# Fitting an antibody to the Ben and cat operon regulator

The target is the Ben and cat operon transcriptional regulator from Blautia, possibly just one domain of it: MDLKQLQYFVACAQTGSFSDATKVLYSTQPSVSKVIKSLEDTLGMQLFERLPRGIRLTVQGQKVYHYACRITNEIDVLENMASRRLLTVKYKL

The starting binder is an antibody Fv: VH: EVQLLESGGGLVQPGGSLRLSCAASGFDFSIFYMAWVRQAPGKGLEWVSRILTNYDVTHYADSVKGRFTISRDNSKNTLYLQMNSLRAEDTAVYYCAGEEAYRFGDIPIPYHYSSDHWGQGTLVTVSS VL: DIQMTQSPSSLSASVGDRVTITCRASQSIFYFVAWYQQKPGKAPKLLIYKGSNLHTGVPSRFSGSGSGTEFSLTISGLQPDDFATYYCQQFLGPVWTFGQGTKVEIK

A model of the two together, with the target as the first chain:
């Protein structure tokens, strides 16, 4: 599991489709689908369900999404320690 | 101080058009997720549309798809809602709402997954 | 779309009372729910995010609980400022939905 897989996963969850995720990721739909499949194989669980138009998180995908967002927030905090803006929002996680 | 100020509401005939604006100040607008939420008189809240920090990704309620267009101009700190083919059921107070995101790589991620900043609303009345 | 059903639609209470408002999702949403307070003629204010986290400046008498499909907002020791309408909202997918609202009135 790596940061690229987490980025792709978060983008898919937020946009609700692999197609829209390509816009955020500057990537292709086959590449997005492949990275998500790789993450699902690594975790041994299905993270998304297919819908007639788009995708949605499975119950397990919702839990993984929660932790993915916590991880990405802590990385943001670390990267901004020397230039920390005065905002309480970053401490709400 | 954080402010969102809606404008552009008014009286319009069915089939008409209006453009709503939401002026933002007191924060970095470019890292905010933005949304429109409406409330018909005496009714509850209804989400209308949202736009991510990048301009390419928008989402709409089924009741407004094909008629309304959300957009933003980060250089002017302004959110827009273009409303076309207006109907009586579009009569509501329209709120501008937003939430700050942080970045993970190029991906904006909201802190709360909710709207923590709201304007005071602008009234749209669709009546013949 | 995920539907959010609130109950009760209204309630009457006195200052100092403990009140609980419930919200039921039409499918499991883990804890991707928020709660808002709205007073007449005013914009909504965020109270609770991610099921149970207090937003900045919200008094500790407010609490959120639940997960999956059942969620609650509880006000312990109701104050005059708390007479308002309360909404839940789901944030799981790109399409968001609100509950119908619960009006809390002074007895």
């Amino acid at each position: 599991m790596d940061l690229k897989q987490l980025q792709y996963f978060v983008a898919c969850a937020q946009t609700g489709s692999f197609s829209d995720a390509t816009k955020v990721l500057y990537s292709t739909q086959p590449s997005v689908s492949k990275v998500i499949k790789s993450l699902e194989d690594t975790l041994g669980m299905q993270l998304f369900e297919r819908l007639p138009r788009g995708i949605r998180l499975t119950v397990q995908g919702q839990k993984v999404y929660h932790y993915a967002c916590r991880i990405t927030n802590e990385i943001d905090v670390l990267e901004n320690m020397a230039s920390r803006r005065l905002l309480t929002v970053k401490y709400k996680l | 101080e954080v402010q969102l100020l809606e404008s552009g509401g008014g009286l319009v005939q069915p089939g008409g058009s209006l453009r709503l604006s939401c002026a933002a100040s007191g924060f970095d607008f470019s890292i905010f997720y933005m949304a429109w939420v409406r409330q018909a008189p005496g009714k509850g809240l209804e989400w209308v549309s949202r736009i991510l920090t990048n301009y390419d990704v928008t989402h709409y309620a089924d009741s407004v798809k094909g008629r309304f267009t959300i957009s933003r101009d980060n250089s002017k700190n302004t959110l827009y809602l273009q409303m076309n083919s207006l109907r009586a059921e579009d009569t509501a107070v329209y709120y501008c709402a937003g939430e700050e995101a942080y970045r993970f790589g190029d991906i904006p991620i909201p802190y709360h997954y909710s709207s923590d900043h709201w304007g005071q609303g602008t009234l749209v009345t669709v009546s013949s | 779309d995920i539907q959010m059903t609130q109950s009760p639609s209204s309630l009457s209470a006195s200052v100092g009372d403990r009140v609980t408002i419930t919200c039921r999702a039409s499918q499991s949403i883990f804890y991707f729910v928020a709660w808002y307070q709205q007073k007449p003629g005013k914009a909504p204010k965020l109270l609770i995010y991610k099921g149970s986290n207090l937003h900045t400046g919200v008094p500790s008498r407010f609490s959120g609980s639940g997960s999956g499909t059942e969620f609650s907002l509880t006000i312990s020791g109701l104050q005059p400022d708390d007479f308002a309408t309360y909404y839940c909202q789901q944030f799981l997918g790109p399409v968001w939905t609100f509950g119908q609202g619960t009006k809390v009135e002074i007895k």

The site is mostly helical. The binder's heavy CDR-H3 loop lies across the target's L3, Q7, V10, V24 and T72, heavy CDR-H1 and CDR-H2 meet Q14 and T15, and light CDR-L1 covers Q62 through H66. Numbering is sequential along each chain. Binder residues are marked heavy or light, and unmarked residues belong to the target.

No experiment backs the structures or binding outcomes here; all are predictions. Each design is compared with its parent, the best design so far.

## Aromatic contacts and their neighbors

Does heavy Y33D + heavy Y113D + light Y31F gain or lose affinity? It is predicted to lose a great deal. In the parent, heavy Y33 hydrogen-bonds to Q14, heavy Y113 rests against Y65 and C69, and light Y31 bonds to H66. Aspartate is a poor substitute for a packed ring, and phenylalanine lacks tyrosine's hydroxyl. The variant has no reliable modelled pose, so these are only possible causes.

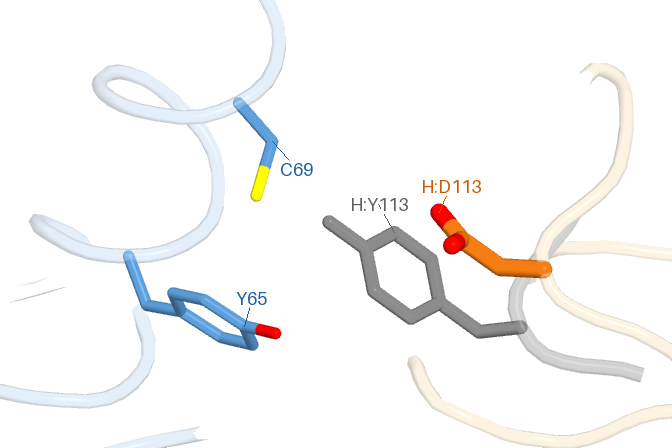
Heavy Y113D overlaid on the parent's pose near Y65 and C69, with the old side chain gray, the new one orange and target residues blue. Each close-up shows one of several predicted models, with close polar atoms joined by dashes; the discussion ignores those that don't recur across predictions.

Is binding better after heavy G105L + heavy H112P + light Y31H? Yes, the prediction improves, and this becomes the parent. Heavy G105 only grazes Q7, whereas leucine packs against L3 and Q7 and bonds to Q7 through its backbone. Heavy 112 makes no lasting contact either way, and light H31 gives up the bond to H66. The added packing is a plausible cause, though no design isolates it.

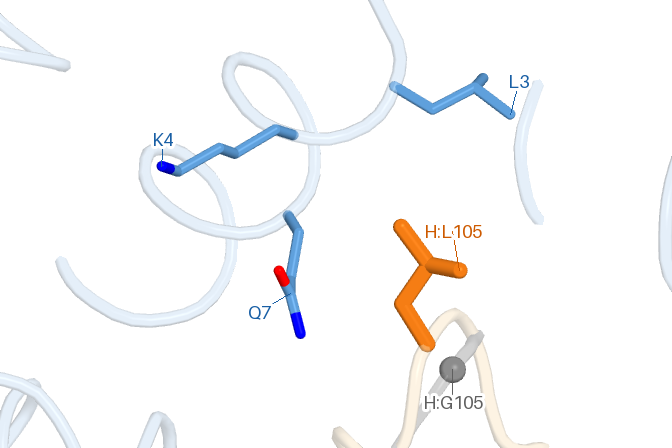
Heavy G105L beside L3, K4 and Q7.

What does light Y49E do to the interaction? It is predicted to loosen it. Neither residue at this framework position holds on to the target, and heavy Y111 even gains contact with N73. The contacts do not explain the loss.

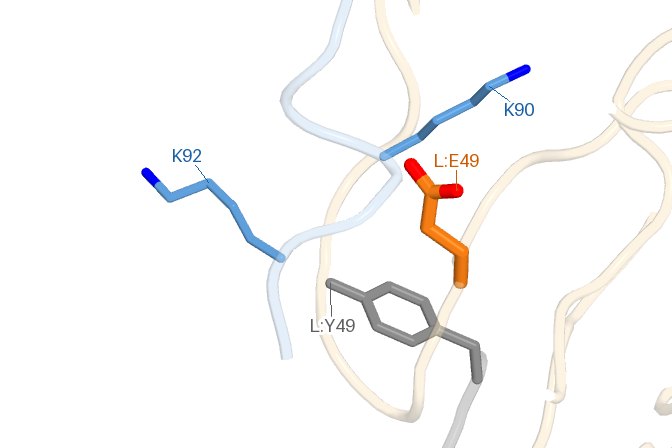
Light Y49E with K90 and K92.

Is heavy Y33N going to bind worse? Yes, worse in the prediction. Tyrosine bonds to Q14, while asparagine makes no steady contact. It is still polar, but probably too short to span the gap.

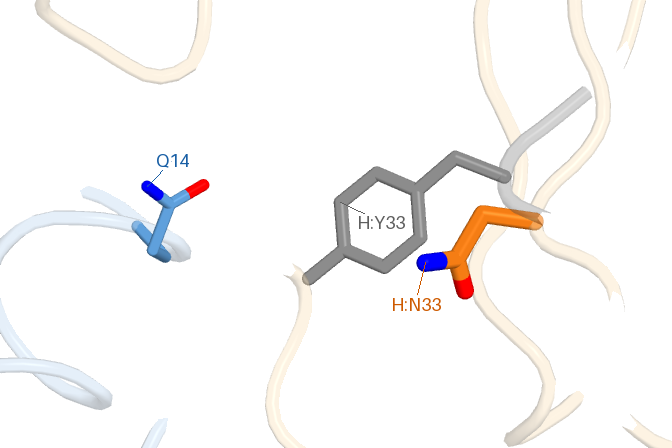
Heavy Y33N with Q14.

## Around V24 and T72

Should we agree that heavy V57T + heavy I107M + light Q27Y + light F30T makes a better binder? No, it is predicted to bind far worse, with no trustworthy pose. The replacements disturb heavy V57 on T15 and K23, heavy I107 on Q7 and V24, light Q27's bond to R56, and light F30 across Q62, K63 and H66. Threonine would cover much less surface than that ring, but the blame cannot be divided.

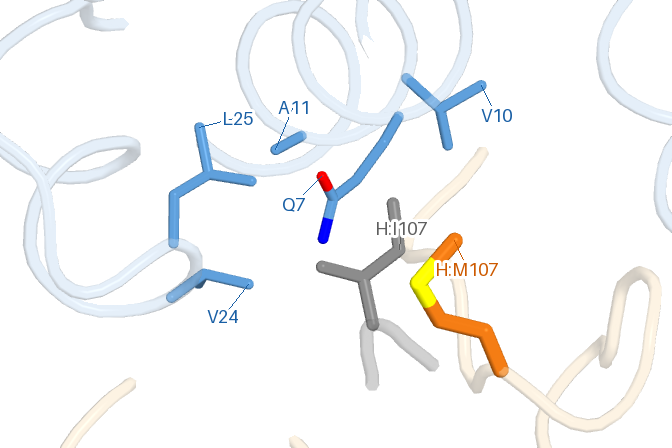
Heavy I107M overlaid on the parent's pose among Q7, V10, A11, V24 and L25.

Does heavy I107E gain affinity or lose it? Predicted affinity falls sharply, and no convincing pose remains. Isoleucine sits against Q7 and V24 in a largely nonpolar patch. Glutamate would likely have to shed water there without finding a positive partner.

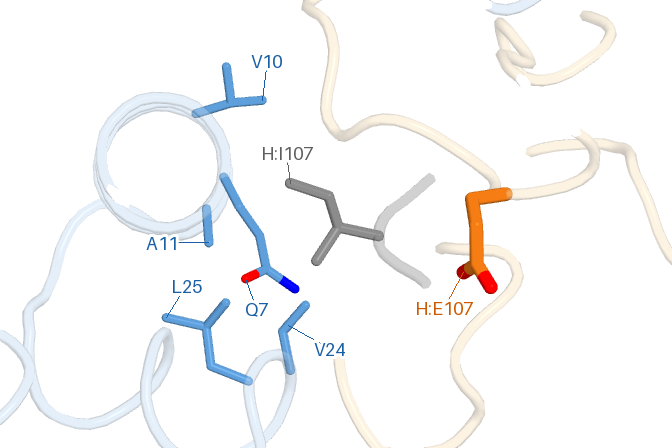
Heavy I107E overlaid on the parent's pose near Q7, V24 and L25.

Is binding better after heavy Y33S + heavy I107V + heavy Y113D? No, it is predicted to be far worse, and the pose is uncertain. Serine probably cannot reach Q14, valine trims the side chain facing Q7 and V24, and aspartate puts a charge where heavy Y113 brushes C69. Any of these could contribute.

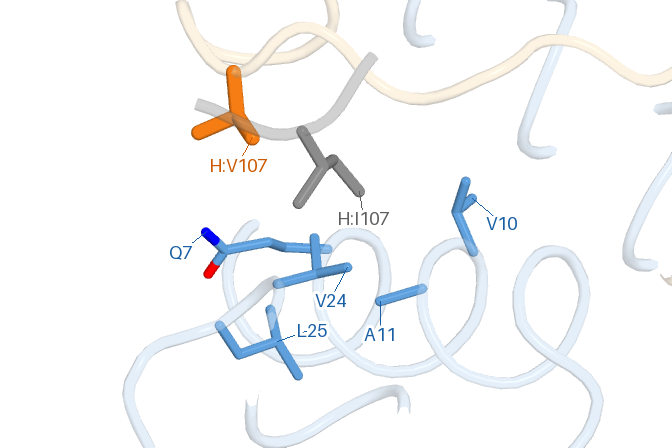
Heavy I107V overlaid on the parent's pose near Q7, V10 and V24.

What does heavy Y111M do to the interaction? It loosens it in the prediction. Methionine reaches T72, where tyrosine has no steady contact, but heavy Y102 loses its bond to T72 and its packing on N73, and heavy L105 loses its backbone bond to Q7. The new contact seems to come at the expense of the loop's fit.

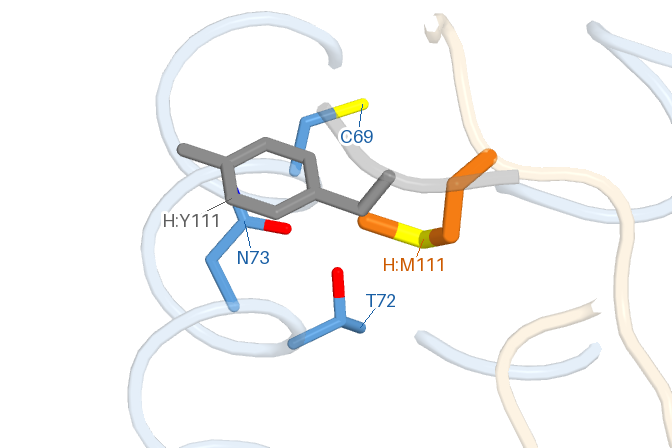
Heavy Y111M near C69, T72 and N73, with the parent overlaid on the new pose.

Will heavy Y102Q + heavy L105V + light I29L + light F30N bind worse? Yes, far worse by prediction, with no dependable pose. Heavy Y102 lies on T72, N73 and D76 and bonds to that helix, heavy L105 covers L3 and Q7, and light F30 spans Q62, K63 and H66; light I29 only skims Q62. Swapping rings for amides and shortening the leucine plausibly strips packing from both chains.

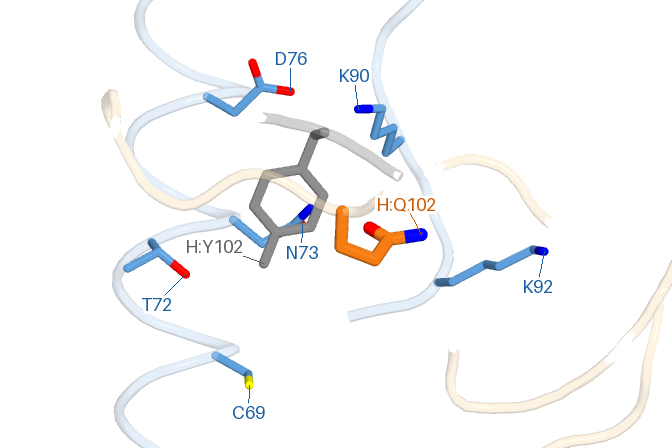
Heavy Y102Q overlaid on the parent's pose near C69, T72, N73 and D76.

## CDR-H3 and the flanking contacts

Would you agree that heavy P108Y is a better binder? The prediction agrees, and it becomes the parent. Proline only grazes Q14, while tyrosine bonds to it through the backbone. Elsewhere, heavy D116 gains a salt bridge to K90 and heavy P112 meets Y91, though heavy N54 loses its bond to K23. Replacing the rigid proline may let the loop settle differently, with the ring itself doing little.

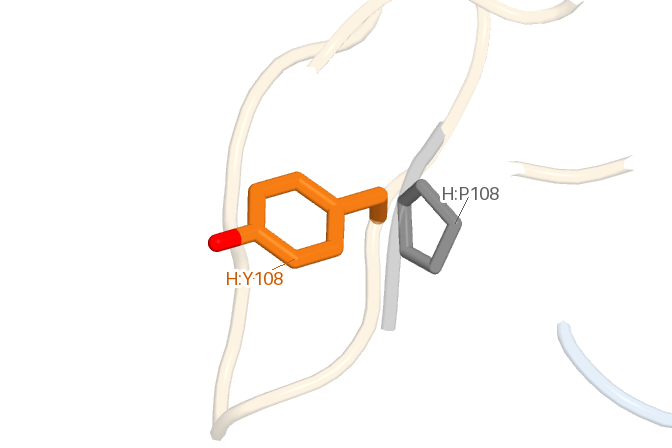
Heavy P108Y, with no target residue close enough to be drawn.

Does heavy Y33D + heavy A101F + heavy F104D + heavy Y113P gain or lose affinity? It loses heavily in the prediction, and its pose is unreliable. Heavy F104 nestles among L3, Q7, T72 and I75, an unwelcoming place for aspartate. The rings facing Q14 and Y65 also go, and heavy 101 gains bulk where alanine has no regular contact. No single cause can be picked out.

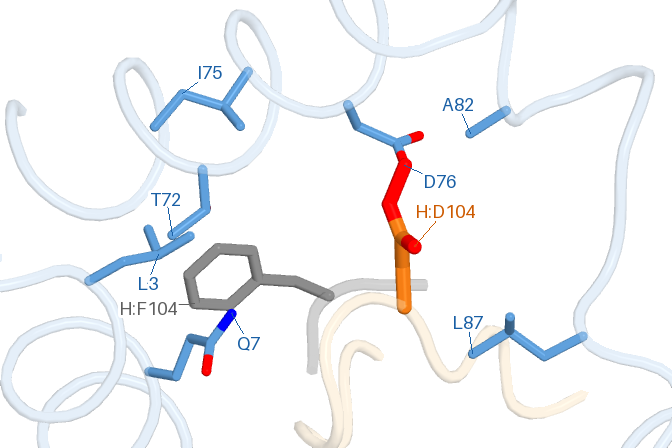
Heavy F104D with L3, Q7, T72, I75 and nearby residues.

Is binding better after heavy Y102V + heavy I109L + heavy Y111S + heavy D116E? No, it is predicted to be about unchanged, so the parent stays. Heavy V102 keeps the packing on T72, N73 and D76 without the hydrogen bonds. Heavy L109 keeps V10 and trades T72 for A11, heavy S111 leaves C69 and L93, and heavy E116 drops the salt bridge. New backbone bonds from heavy F104 to Q7 and heavy P110 to Q14 may compensate.

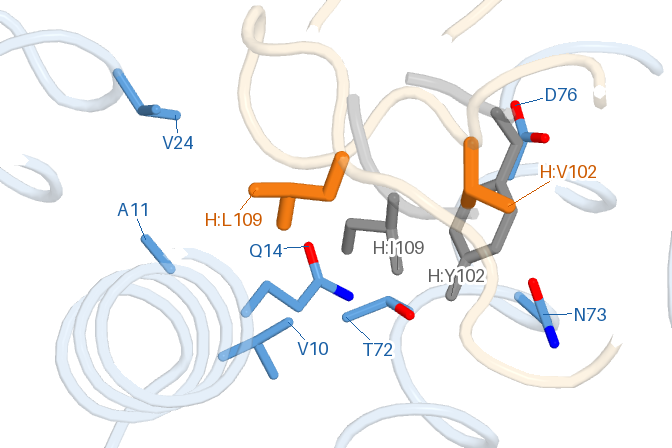
Heavy Y102V and heavy I109L near V10, A11, T72, N73 and D76.

What does heavy P110T + heavy Y113F + light F32R do to the interaction? It is predicted to loosen it greatly, leaving no credible pose. Heavy P110 packs against Q14, heavy Y113 against Y65 and C69, and light F32 against Q62, Y65 and H66. Arginine may suit that aromatic patch poorly, or losing proline may relax the loop too much.

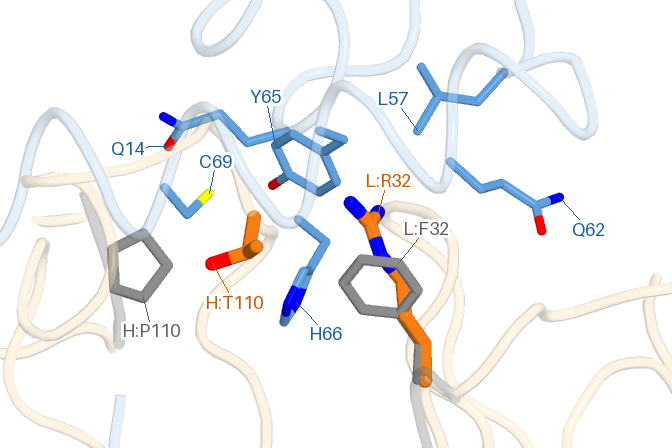
Light F32R and heavy P110T overlaid on the parent's pose near Q14, Q62, Y65 and H66.

Will heavy L52M + heavy I107V + light H31D + light Y49E bind worse? No, it is predicted to bind better, and it becomes the parent. Heavy M52 packs on T15, which leucine only brushes, and heavy V107 keeps V24 while releasing Q7. Light D31 loses the bond to H66, and light E49 gives up its hold on Y91 and K92. Heavy F104 and heavy P110 gain backbone bonds to Q7 and Q14, while heavy Y33 loses its bond to Q14. The credit belongs to the set, which includes light Y49E, unfavorable alone in an earlier parent.

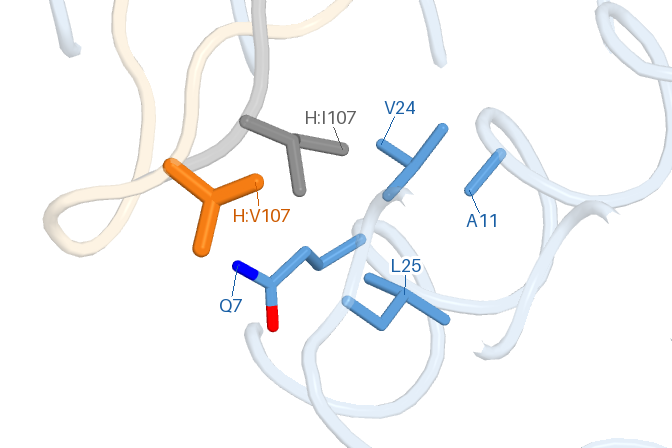
Heavy I107V among Q7, A11, V24 and L25.

Should we agree that heavy D106G + heavy I109L + heavy Y111S is a better binder? No, predicted binding is about equal, and the parent stays. Heavy 106 remains out of steady contact, heavy L109 adds A11 to V10, and heavy S111 leaves N73. An unfavorable approach of heavy R103 to R85 disappears, but so does light Q27's bond to R56. These changes may cancel.

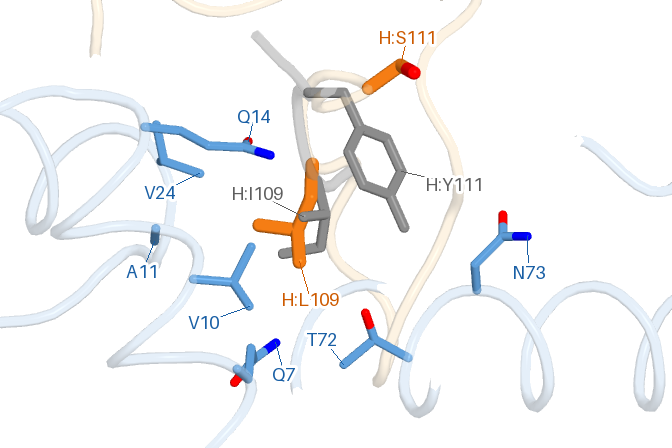
Heavy I109L and heavy Y111S near V10, A11, Q14 and N73.

## The whole interface

The best design carries heavy L52M + G105L + I107V + P108Y + H112P and light Y31D + Y49E. It has a confident modelled interface and is predicted to bind far better than the start.

Its sequence is: VH: EVQLLESGGGLVQPGGSLRLSCAASGFDFSIFYMAWVRQAPGKGLEWVSRIMTNYDVTHYADSVKGRFTISRDNSKNTLYLQMNSLRAEDTAVYYCAGEEAYRFLDVYIPYPYSSDHWGQGTLVTVSS VL: DIQMTQSPSSLSASVGDRVTITCRASQSIFDFVAWYQQKPGKAPKLLIEKGSNLHTGVPSRFSGSGSGTEFSLTISGLQPDDFATYYCQQFLGPVWTFGQGTKVEIK

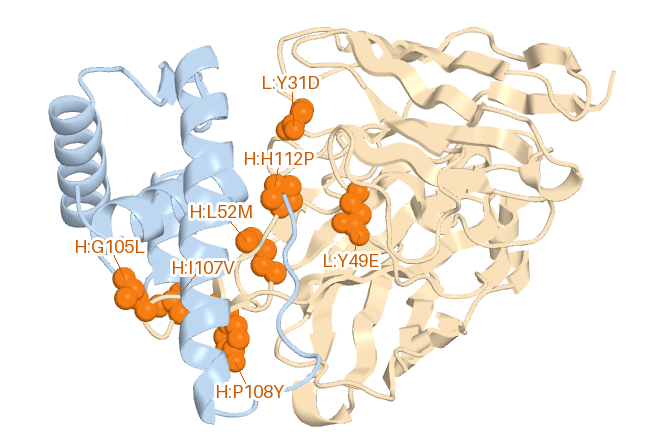
The final complex, with the target pale blue, the binder pale orange and side chains that differ from the start as orange spheres.

The predictions favor a nonpolar CDR-H3 surface: phenylalanine at heavy 104 and leucine at heavy 105 against L3 and Q7, with branched aliphatic residues at heavy 107 and 109 against V24 and V10. Heavy 102 packs along T72, N73 and D76, and its hydrogen bonds appear negotiable. Q14 and T15 take hydrogen bonds from heavy R50, H59 and the P110 backbone, with heavy M52 and V57 packing on T15. Light F30 and F32 cover the helix around Y65 and H66, and every design replacing either fares far worse in the predictions, though always alongside other replacements.

The predictions argue against glutamate at heavy 107, proline at heavy 108, methionine at heavy 111 and a short side chain at heavy 33. Less directly, they discourage charges in place of packed rings. They favor judging each replacement by the fit of the whole loop, since a new contact can cost established ones.